Side-chain substitutions in a minibinder against a tRNA methyltransferase

The target is tRNA (cytidine(34)-2'-O)-methyltransferase from Pseudomonadota, an enzyme that methylates a ribose in the anticodon of certain tRNAs. The site is an exposed beta strand and the long loop beside it, which carries both hydrophobic and charged side chains. All structures and binding outcomes here are computed, and none has been measured.

Target sequence: MFDIVLVHPEIPPNTGNVIRLAANTGARLHLVEPLGFTLEDKQLKRAGLDYHDLATMQVHPSWPACRVALQGKPTYAFTSRAHQLYTDIRYGADDAFVFGAEAQGLPEKILGEFPAERRVRLPMRPGNRSLNLSNAVAIVVYEAWRQQGFR

Starting binder, 69 residues: QNGPPFRVIFTSVEGLMRFIRRMLGEAPDSPLTVEELVARFEKKYPDRGAKAYLDANGNWVLNFRLPPQ

The predicted pose of the binder on its target:
Amino acid sequence: MFDIVLVHPEIPPNTGNVIRLAANTGARLHLVEPLGFTLEDKQLKRAGLDYHDLATMQVHPSWPACRVALQGKPTYAFTSRAHQLYTDIRYGADDAFVFGAEAQGLPEKILGEFPAERRVRLPMRPGNRSLNLSNAVAIVVYEAWRQQGFR
Amino acid sequence: QNGPPFRVIFTSVEGLMRFIRRMLGEAPDSPLTVEELVARFEKKYPDRGAKAYLDANGNWVLNFRLPPQ
């Protein structure tokens, strides 16, 4: 079972899309505070919570707390500053994928905990600075899941 | 009538309290205890089956249905 971690998510539609993605792919979802939304947020409801299945997420007070919950499983940080492409990684069945806030990315203190072999990027055409958070998560999860034979 | 079911698991009581304060419109430094916040949350959302409880792992769980669109 994959784990998806959103650190300091700010934009309700993106988080809503990832909630739906996690439910559809069988991944566990972790959010690391602070969060930029409430469940009353109209954008969150519109994007991700019209689903019939129970949506579940875990909310952690800090990255260290979330890391403990991941129980030492292989963990990758996704950042435009990495040298390895997301397709270059051989993913295990239980890997964790960590994504930063929409505007700021991962905090340097958190990113600094990942050695170079655990930092991963998605490729971009020149002149484009970033993918939408929920699109980046979907691309990574589906590649990792493809490598597992969609089991 | 009711919106989709939703479950949020908080790995700290402080996280639960921050989340409920935002949903209730309380100040971030509200002096309400976790018990008072939970009681107000459940009272504010009775038609959505709102419940808050400790699970077997010592985590706080919020279960409720979101409002309809």

In the starting model, the binder's first strand pairs with the target strand, with backbone hydrogen bonds from binder R7, I9 and T11 to target A55, M57 and V59. The binder's first helix lies against the long loop, from target E33 to E40, and its third strand and tail reach target L39 and K45.

Trial 1 puts P4Y/V8W/I9Y into the first strand, and predicted binding is far weaker than for the start. Binder P4 originally rests on target L49, V8 sits among L39, M57 and V59, and I9 lies against Q58. The variant cannot be placed reliably on the target. The aromatic rings may crowd the paired strands, though their separate effects are unknown.

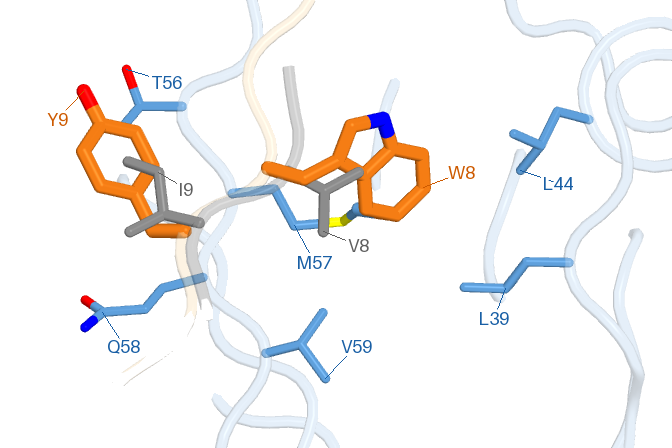
Binder I9Y and V8W near target L39, M57, Q58 and V59, with old side chains gray, new ones orange and target residues blue. Dashes in these pictures mark polar contacts in a single prediction; the text goes by what most predictions agree on, which may be fewer bonds.

Trial 2, F6M, scores about level with the start, which is retained. From the first strand, the phenylalanine reaches target I19, L39, L49, A55 and M57, whereas methionine keeps only A55 and M57. The ring's wider reach therefore seems dispensable, provided a hydrophobic side chain still covers the target strand.

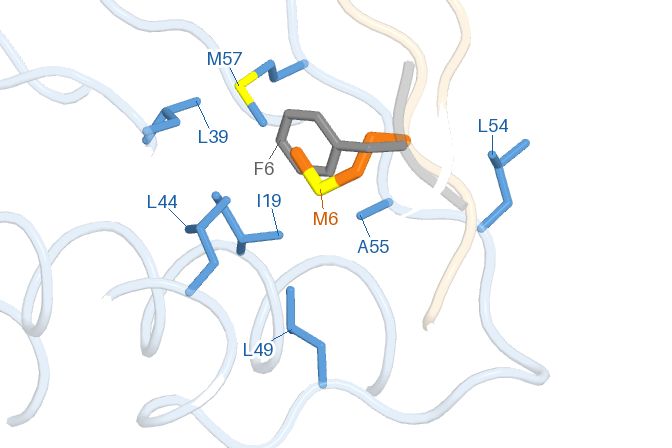
Binder F6M among target I19, L39, L49, A55 and M57.

In trial 3, R18H is predicted to bind much worse than the start. Binder R18 extends from the first helix to form a salt bridge with target E33, and with histidine there is no dependable model of the complex. Being shorter and mostly uncharged at neutral pH, histidine is probably a poor partner for that glutamate.

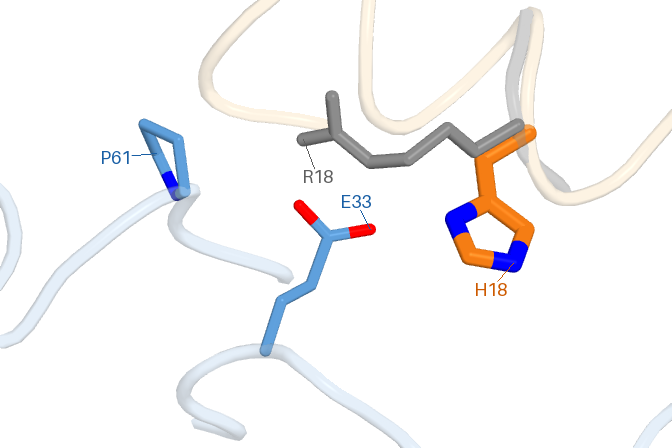
Binder R18H, laid onto the earlier design's pose, with target E33 and P61.

Trial 4 makes P4M alone and scores below the start. The proline touches target L49 at the beginning of the first strand, while the methionine variant's position is uncertain. Proline restricts the backbone as well as offering a small nonpolar surface, and losing either property could account for the drop.

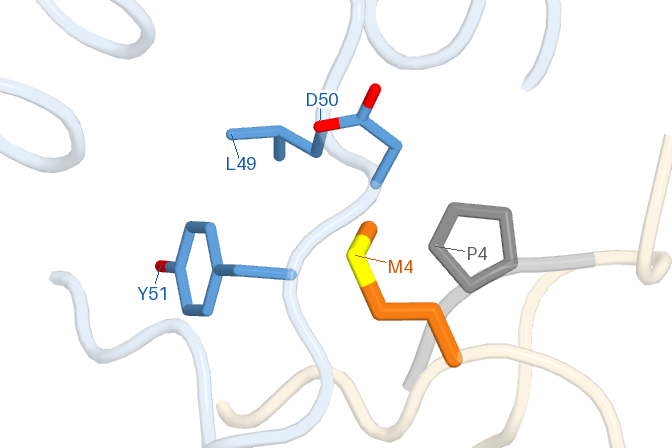
Binder P4M beside target L49, D50 and Y51.

With F6Y/F10I/F19Y in trial 5, predicted binding is much weaker than for the start. Each phenylalanine meets nonpolar target surface: binder F6 around A55 and M57, F10 at V59, and F19, on the first helix, at L35 and L39. No trustworthy pose emerges for the variant. Burying a tyrosine hydroxyl without a partner can be costly, but the loss cannot be assigned to any one substitution.

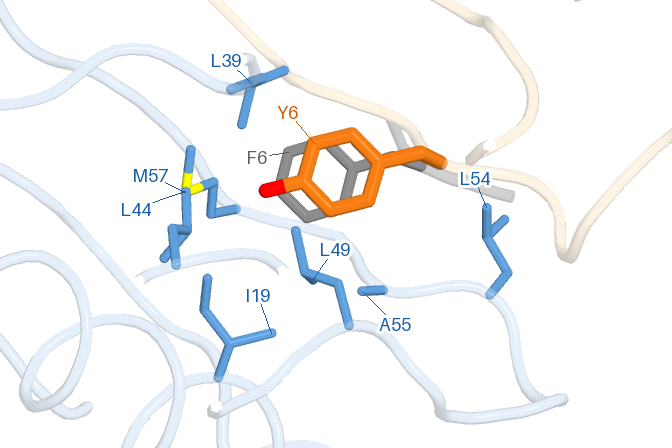
Binder F6Y, superimposed on the earlier design's pose, among target I19, L39, L49, A55 and M57.

Trial 6, R7T/I9N/P67K, scores far below the start. Besides pairing with the target strand, binder R7 lays its side chain over target L54 and T56, and I9 covers Q58. In the tail, P67 touches target K45. The new contacts cannot be established. Asparagine favors a strand less than isoleucine does and might loosen the pairing, while the added lysine might repel target K45.

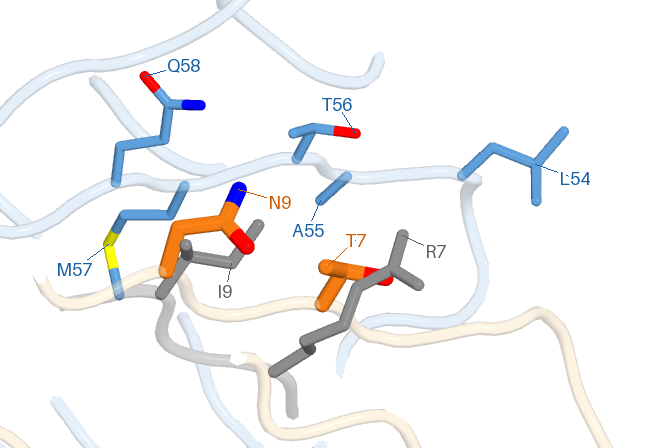
Binder I9N and R7T along target L54 through Q58.

Trial 7 makes F19Q, and predicted binding is far stronger than for the start. Where phenylalanine leaned on target L35 and L39, glutamine lies against T38 and L39 and hydrogen-bonds to the L39 backbone. Nearby, binder F10 gains contact with target L39, and F6 gives up L39 and L49. The amide plausibly suits this loop because it can satisfy an exposed backbone group while its methylenes still pack. This becomes the best design so far, and F19Q is carried forward.

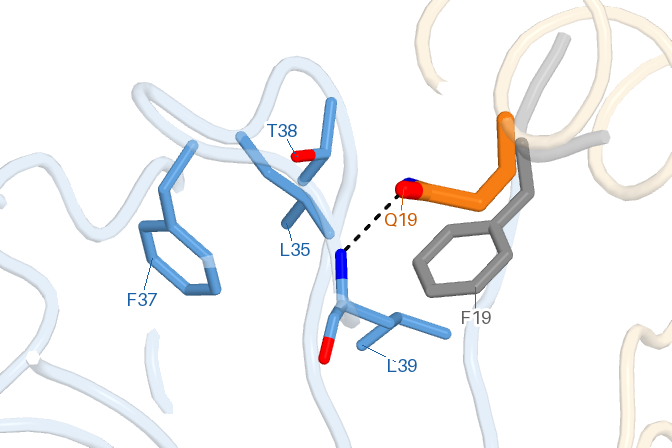
Binder F19Q against target L35, F37, T38 and L39.

Trial 8 adds S12M/M23N/F64K, and the variant is predicted to bind far worse than the F19Q design. In that design, S12 in the loop after the first strand touches target P61, M23 on the helix meets T38 and E40, and F64 on the third strand also meets E40. The variant has no convincing placement, and with changes in such different places the cause remains open.

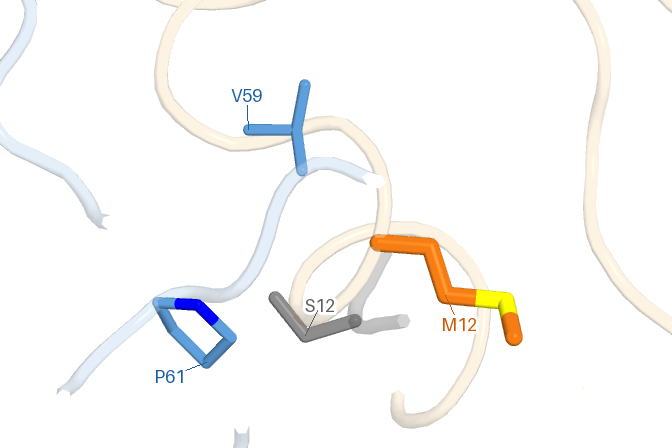
Binder S12M, laid onto the earlier design's pose, near target V59 and P61.

Q19I, in trial 9, scores below the best design so far. Isoleucine still touches target L39 but loses T38 and the backbone hydrogen bond. Binder M23 shifts from target T38 to L39, and F10 loses L39. As with the original phenylalanine, nonpolar contact seems not to make up for the amide's interaction in this setting.

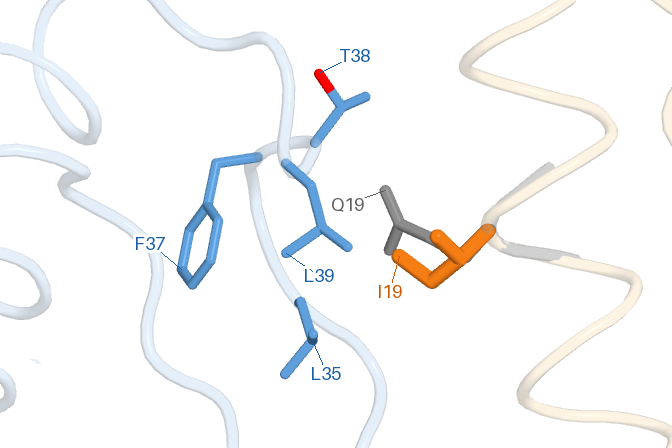
Binder Q19I beside target L35, F37, T38 and L39.

Trial 10 makes R18H on the F19Q design, and predicted binding is far weaker. Here the complex can be interpreted: histidine only grazes target E33, the salt bridge is gone, and binder Q19 loses its contact with target T38. Together with trial 3, this suggests that arginine's reach and charge help hold the helix against the loop.

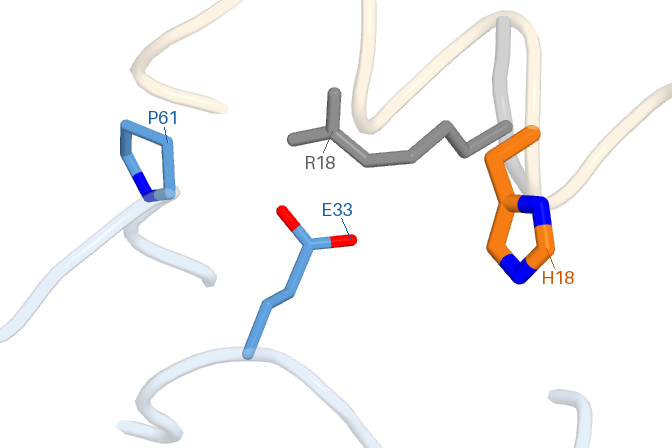
Binder R18H near target E33 and P61.

In trial 11, F64R is predicted to bind worse than the best design so far. Arginine turns a packing contact with target E40 into a salt bridge, but it also comes close to the positively charged target K45. Binder P67 loses K45, P4 loses target Y51, and F6 trades target I19 for L49, while Q19 gains a hydrogen bond to the target F37 backbone. Repulsion and disturbed packing may outweigh the new polar interactions.

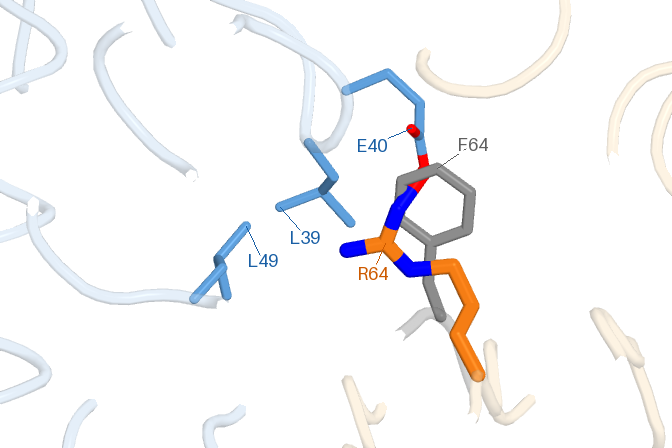
Binder F64R with target L39, E40 and L49.

Trial 12, M23W, scores far below the F19Q design. Methionine fits against target T38 and E40, and the tryptophan variant yields no reliable complex. A large, rigid indole may simply not fit where the helix meets the loop.

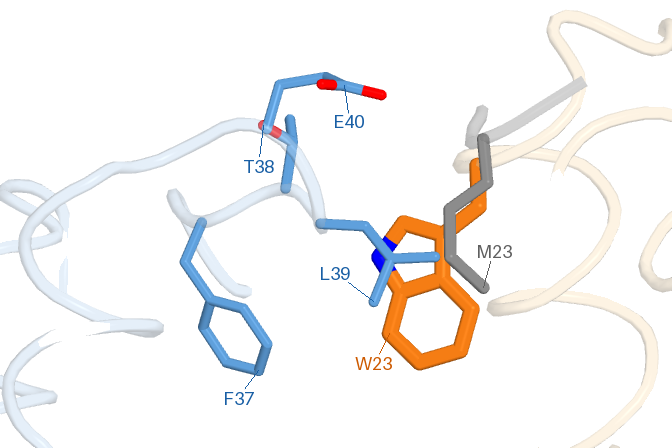
Binder M23W facing target F37, T38, L39 and E40.

Trial 13 introduces V8K, with much weaker predicted binding than the best design so far. The valine occupies a hydrophobic patch formed by target L39, M57 and V59. Although the variant's pose is unresolved, the likely difficulty is that lysine brings a charge into this patch, which offers nothing to compensate for its lost hydration.

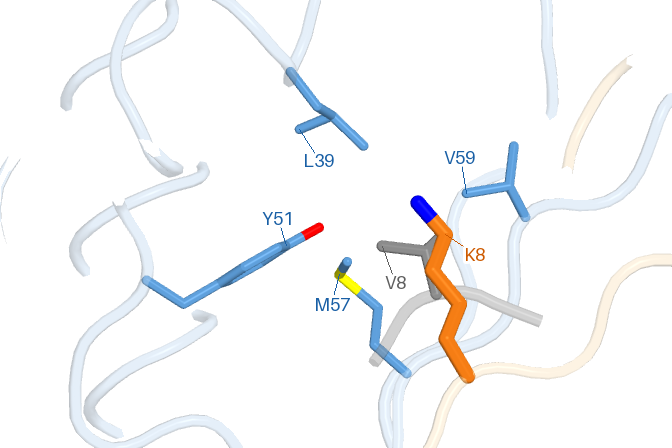
Binder V8K among target L39, Y51, M57 and V59.

Trial 14 combines R18K/L66I/Q69A and is predicted to bind far worse than the F19Q design. Lysine keeps the charge but hardly reaches target E33, and binder Q19 again loses target T38. On the third strand, I66 keeps target K45 and adds L49, while the terminal residue remains marginal, brushing K45 instead of R46. Binder F6 also gains L49, and P67 loses K45. The histidine results make the missing salt bridge the leading suspect, though R18K is not tested alone.

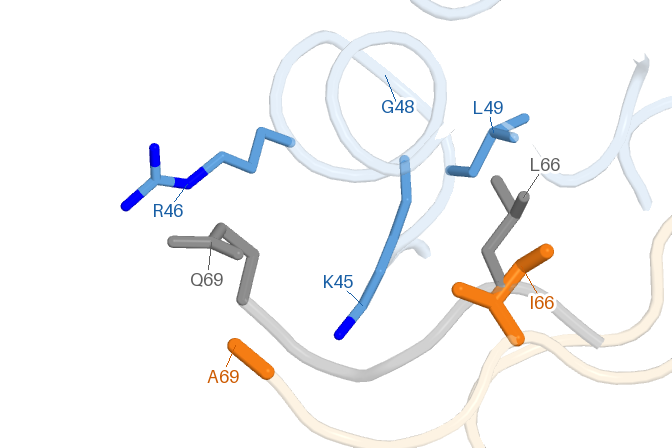
Binder L66I and Q69A near target K45, R46, G48 and L49.

With S12I in trial 15, the variant scores far below the best design so far. Serine sits against target P61, where the binder turns from strand to helix, and the isoleucine variant cannot be positioned with confidence. A bulky, branched side chain may crowd the proline or distort that turn, a reading compatible with trial 8.

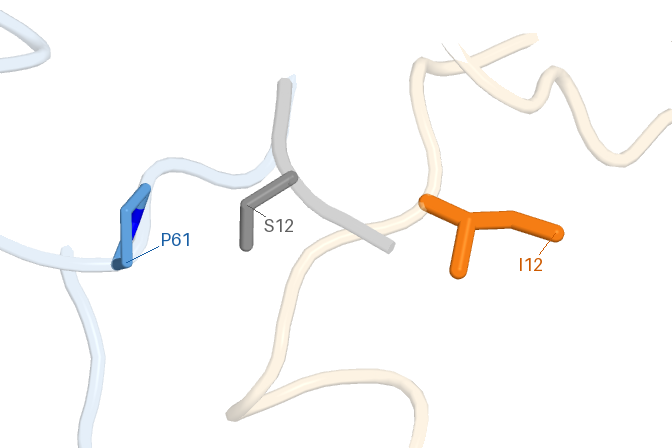
Binder S12I, superimposed on the earlier design's pose, next to target P61.

Trial 16 makes Q19D, and predicted binding is far weaker than with glutamine. The contacts with target T38 and L39 give way to an uncertain pose. Aspartate is shorter, cannot donate a side-chain hydrogen bond, and brings negative charge toward a loop bearing target E33 and E40. Polarity alone is apparently not enough here.

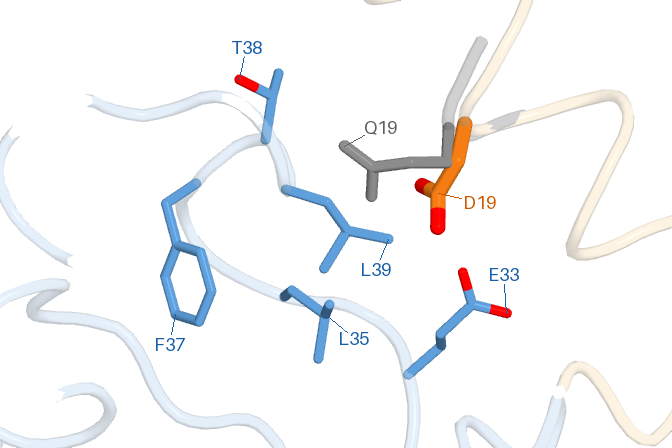
Binder Q19D with target E33, L35, F37, T38 and L39.

In trial 17, F6L is predicted to bind better than the F19Q design. Leucine keeps target A55 and M57 and, in this model, loses target I19, while binder P67 gains target K42. These contacts do not readily explain the gain, since methionine touched the same residues without benefit in the starting design. Leucine's shape may fit more comfortably. F6L joins F19Q in the best design so far.

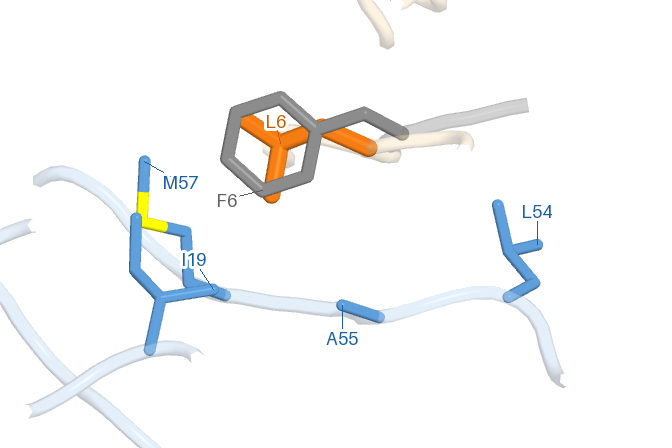
Binder F6L among target I19, L54, A55 and M57.

Trial 18 adds G15S/M23S/F64I and scores above the F6L/F19Q design. On the helix, G15 scarcely met target E33, whereas S15 hydrogen-bonds to it. S23 replaces methionine's packing against target T38 and E40 with a hydrogen bond to E40, and I64 keeps E40 but loses L39. Binder R48 gains packing against target E40 and a hydrogen bond to its backbone, P4 gains target R46, and Q19 loses its packing and hydrogen bond to the loop. The new bonds to the glutamates may underlie the improvement, but no substitution is isolated. All three are carried forward.

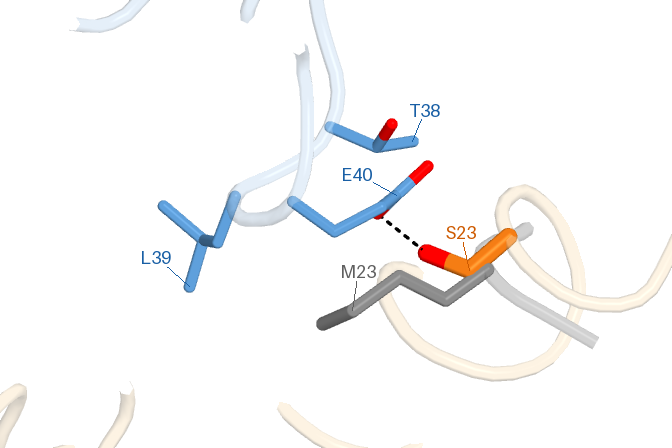
Binder M23S beside target T38, L39 and E40.

Trial 19, Q19M, leaves predicted binding essentially unchanged from the best design so far, so glutamine stays. Q19 now only skims the target loop, and methionine restores packing against T38 and L39 without a clear benefit. This position may matter less once the serines on either side engage the loop.

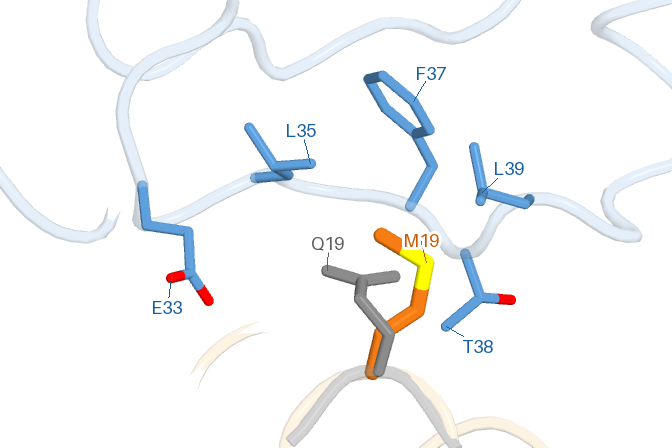
Binder Q19M near target E33, L35, F37, T38 and L39.

The best design overall is that of trial 18, carrying F6L/G15S/F19Q/M23S/F64I. It is predicted to bind far better than the start, and its interface is modelled with confidence.

Final binder: QNGPPLRVIFTSVESLMRQIRRSLGEAPDSPLTVEELVARFEKKYPDRGAKAYLDANGNWVLNIRLPPQ

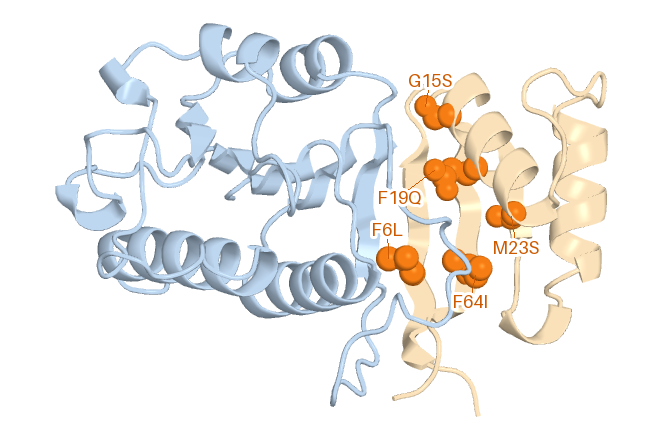
The final complex, with the target pale blue, the binder pale orange and side chains that differ from the start as orange spheres.

The predictions favor a binder that pairs with target A55, M57 and V59 through the backbone of positions 7, 9 and 11, and covers the adjoining surface with nonpolar side chains. Leucine does best of those tried at position 6, where it touches target I19, A55 and M57 in the final model, while V8 and F10 cover target L39 and V59. Flanking this stretch, proline is preferred to methionine at 4, and serine to isoleucine at 12.

Along the helix, the predictions favor polar side chains facing the target loop. The clearest preference is arginine at 18, paired with target E33. Serines at 15 and 23, bonded to target E33 and E40, are favored as a set with isoleucine at 64. At 19, glutamine is preferred to phenylalanine, isoleucine and aspartate, although methionine does about as well in the final setting. The changes to avoid are a charge in the hydrophobic patch at 8, added bulk at 12 or 23, a shorter side chain at 18, an acid at 19, and a positive charge at 64, close to target K45.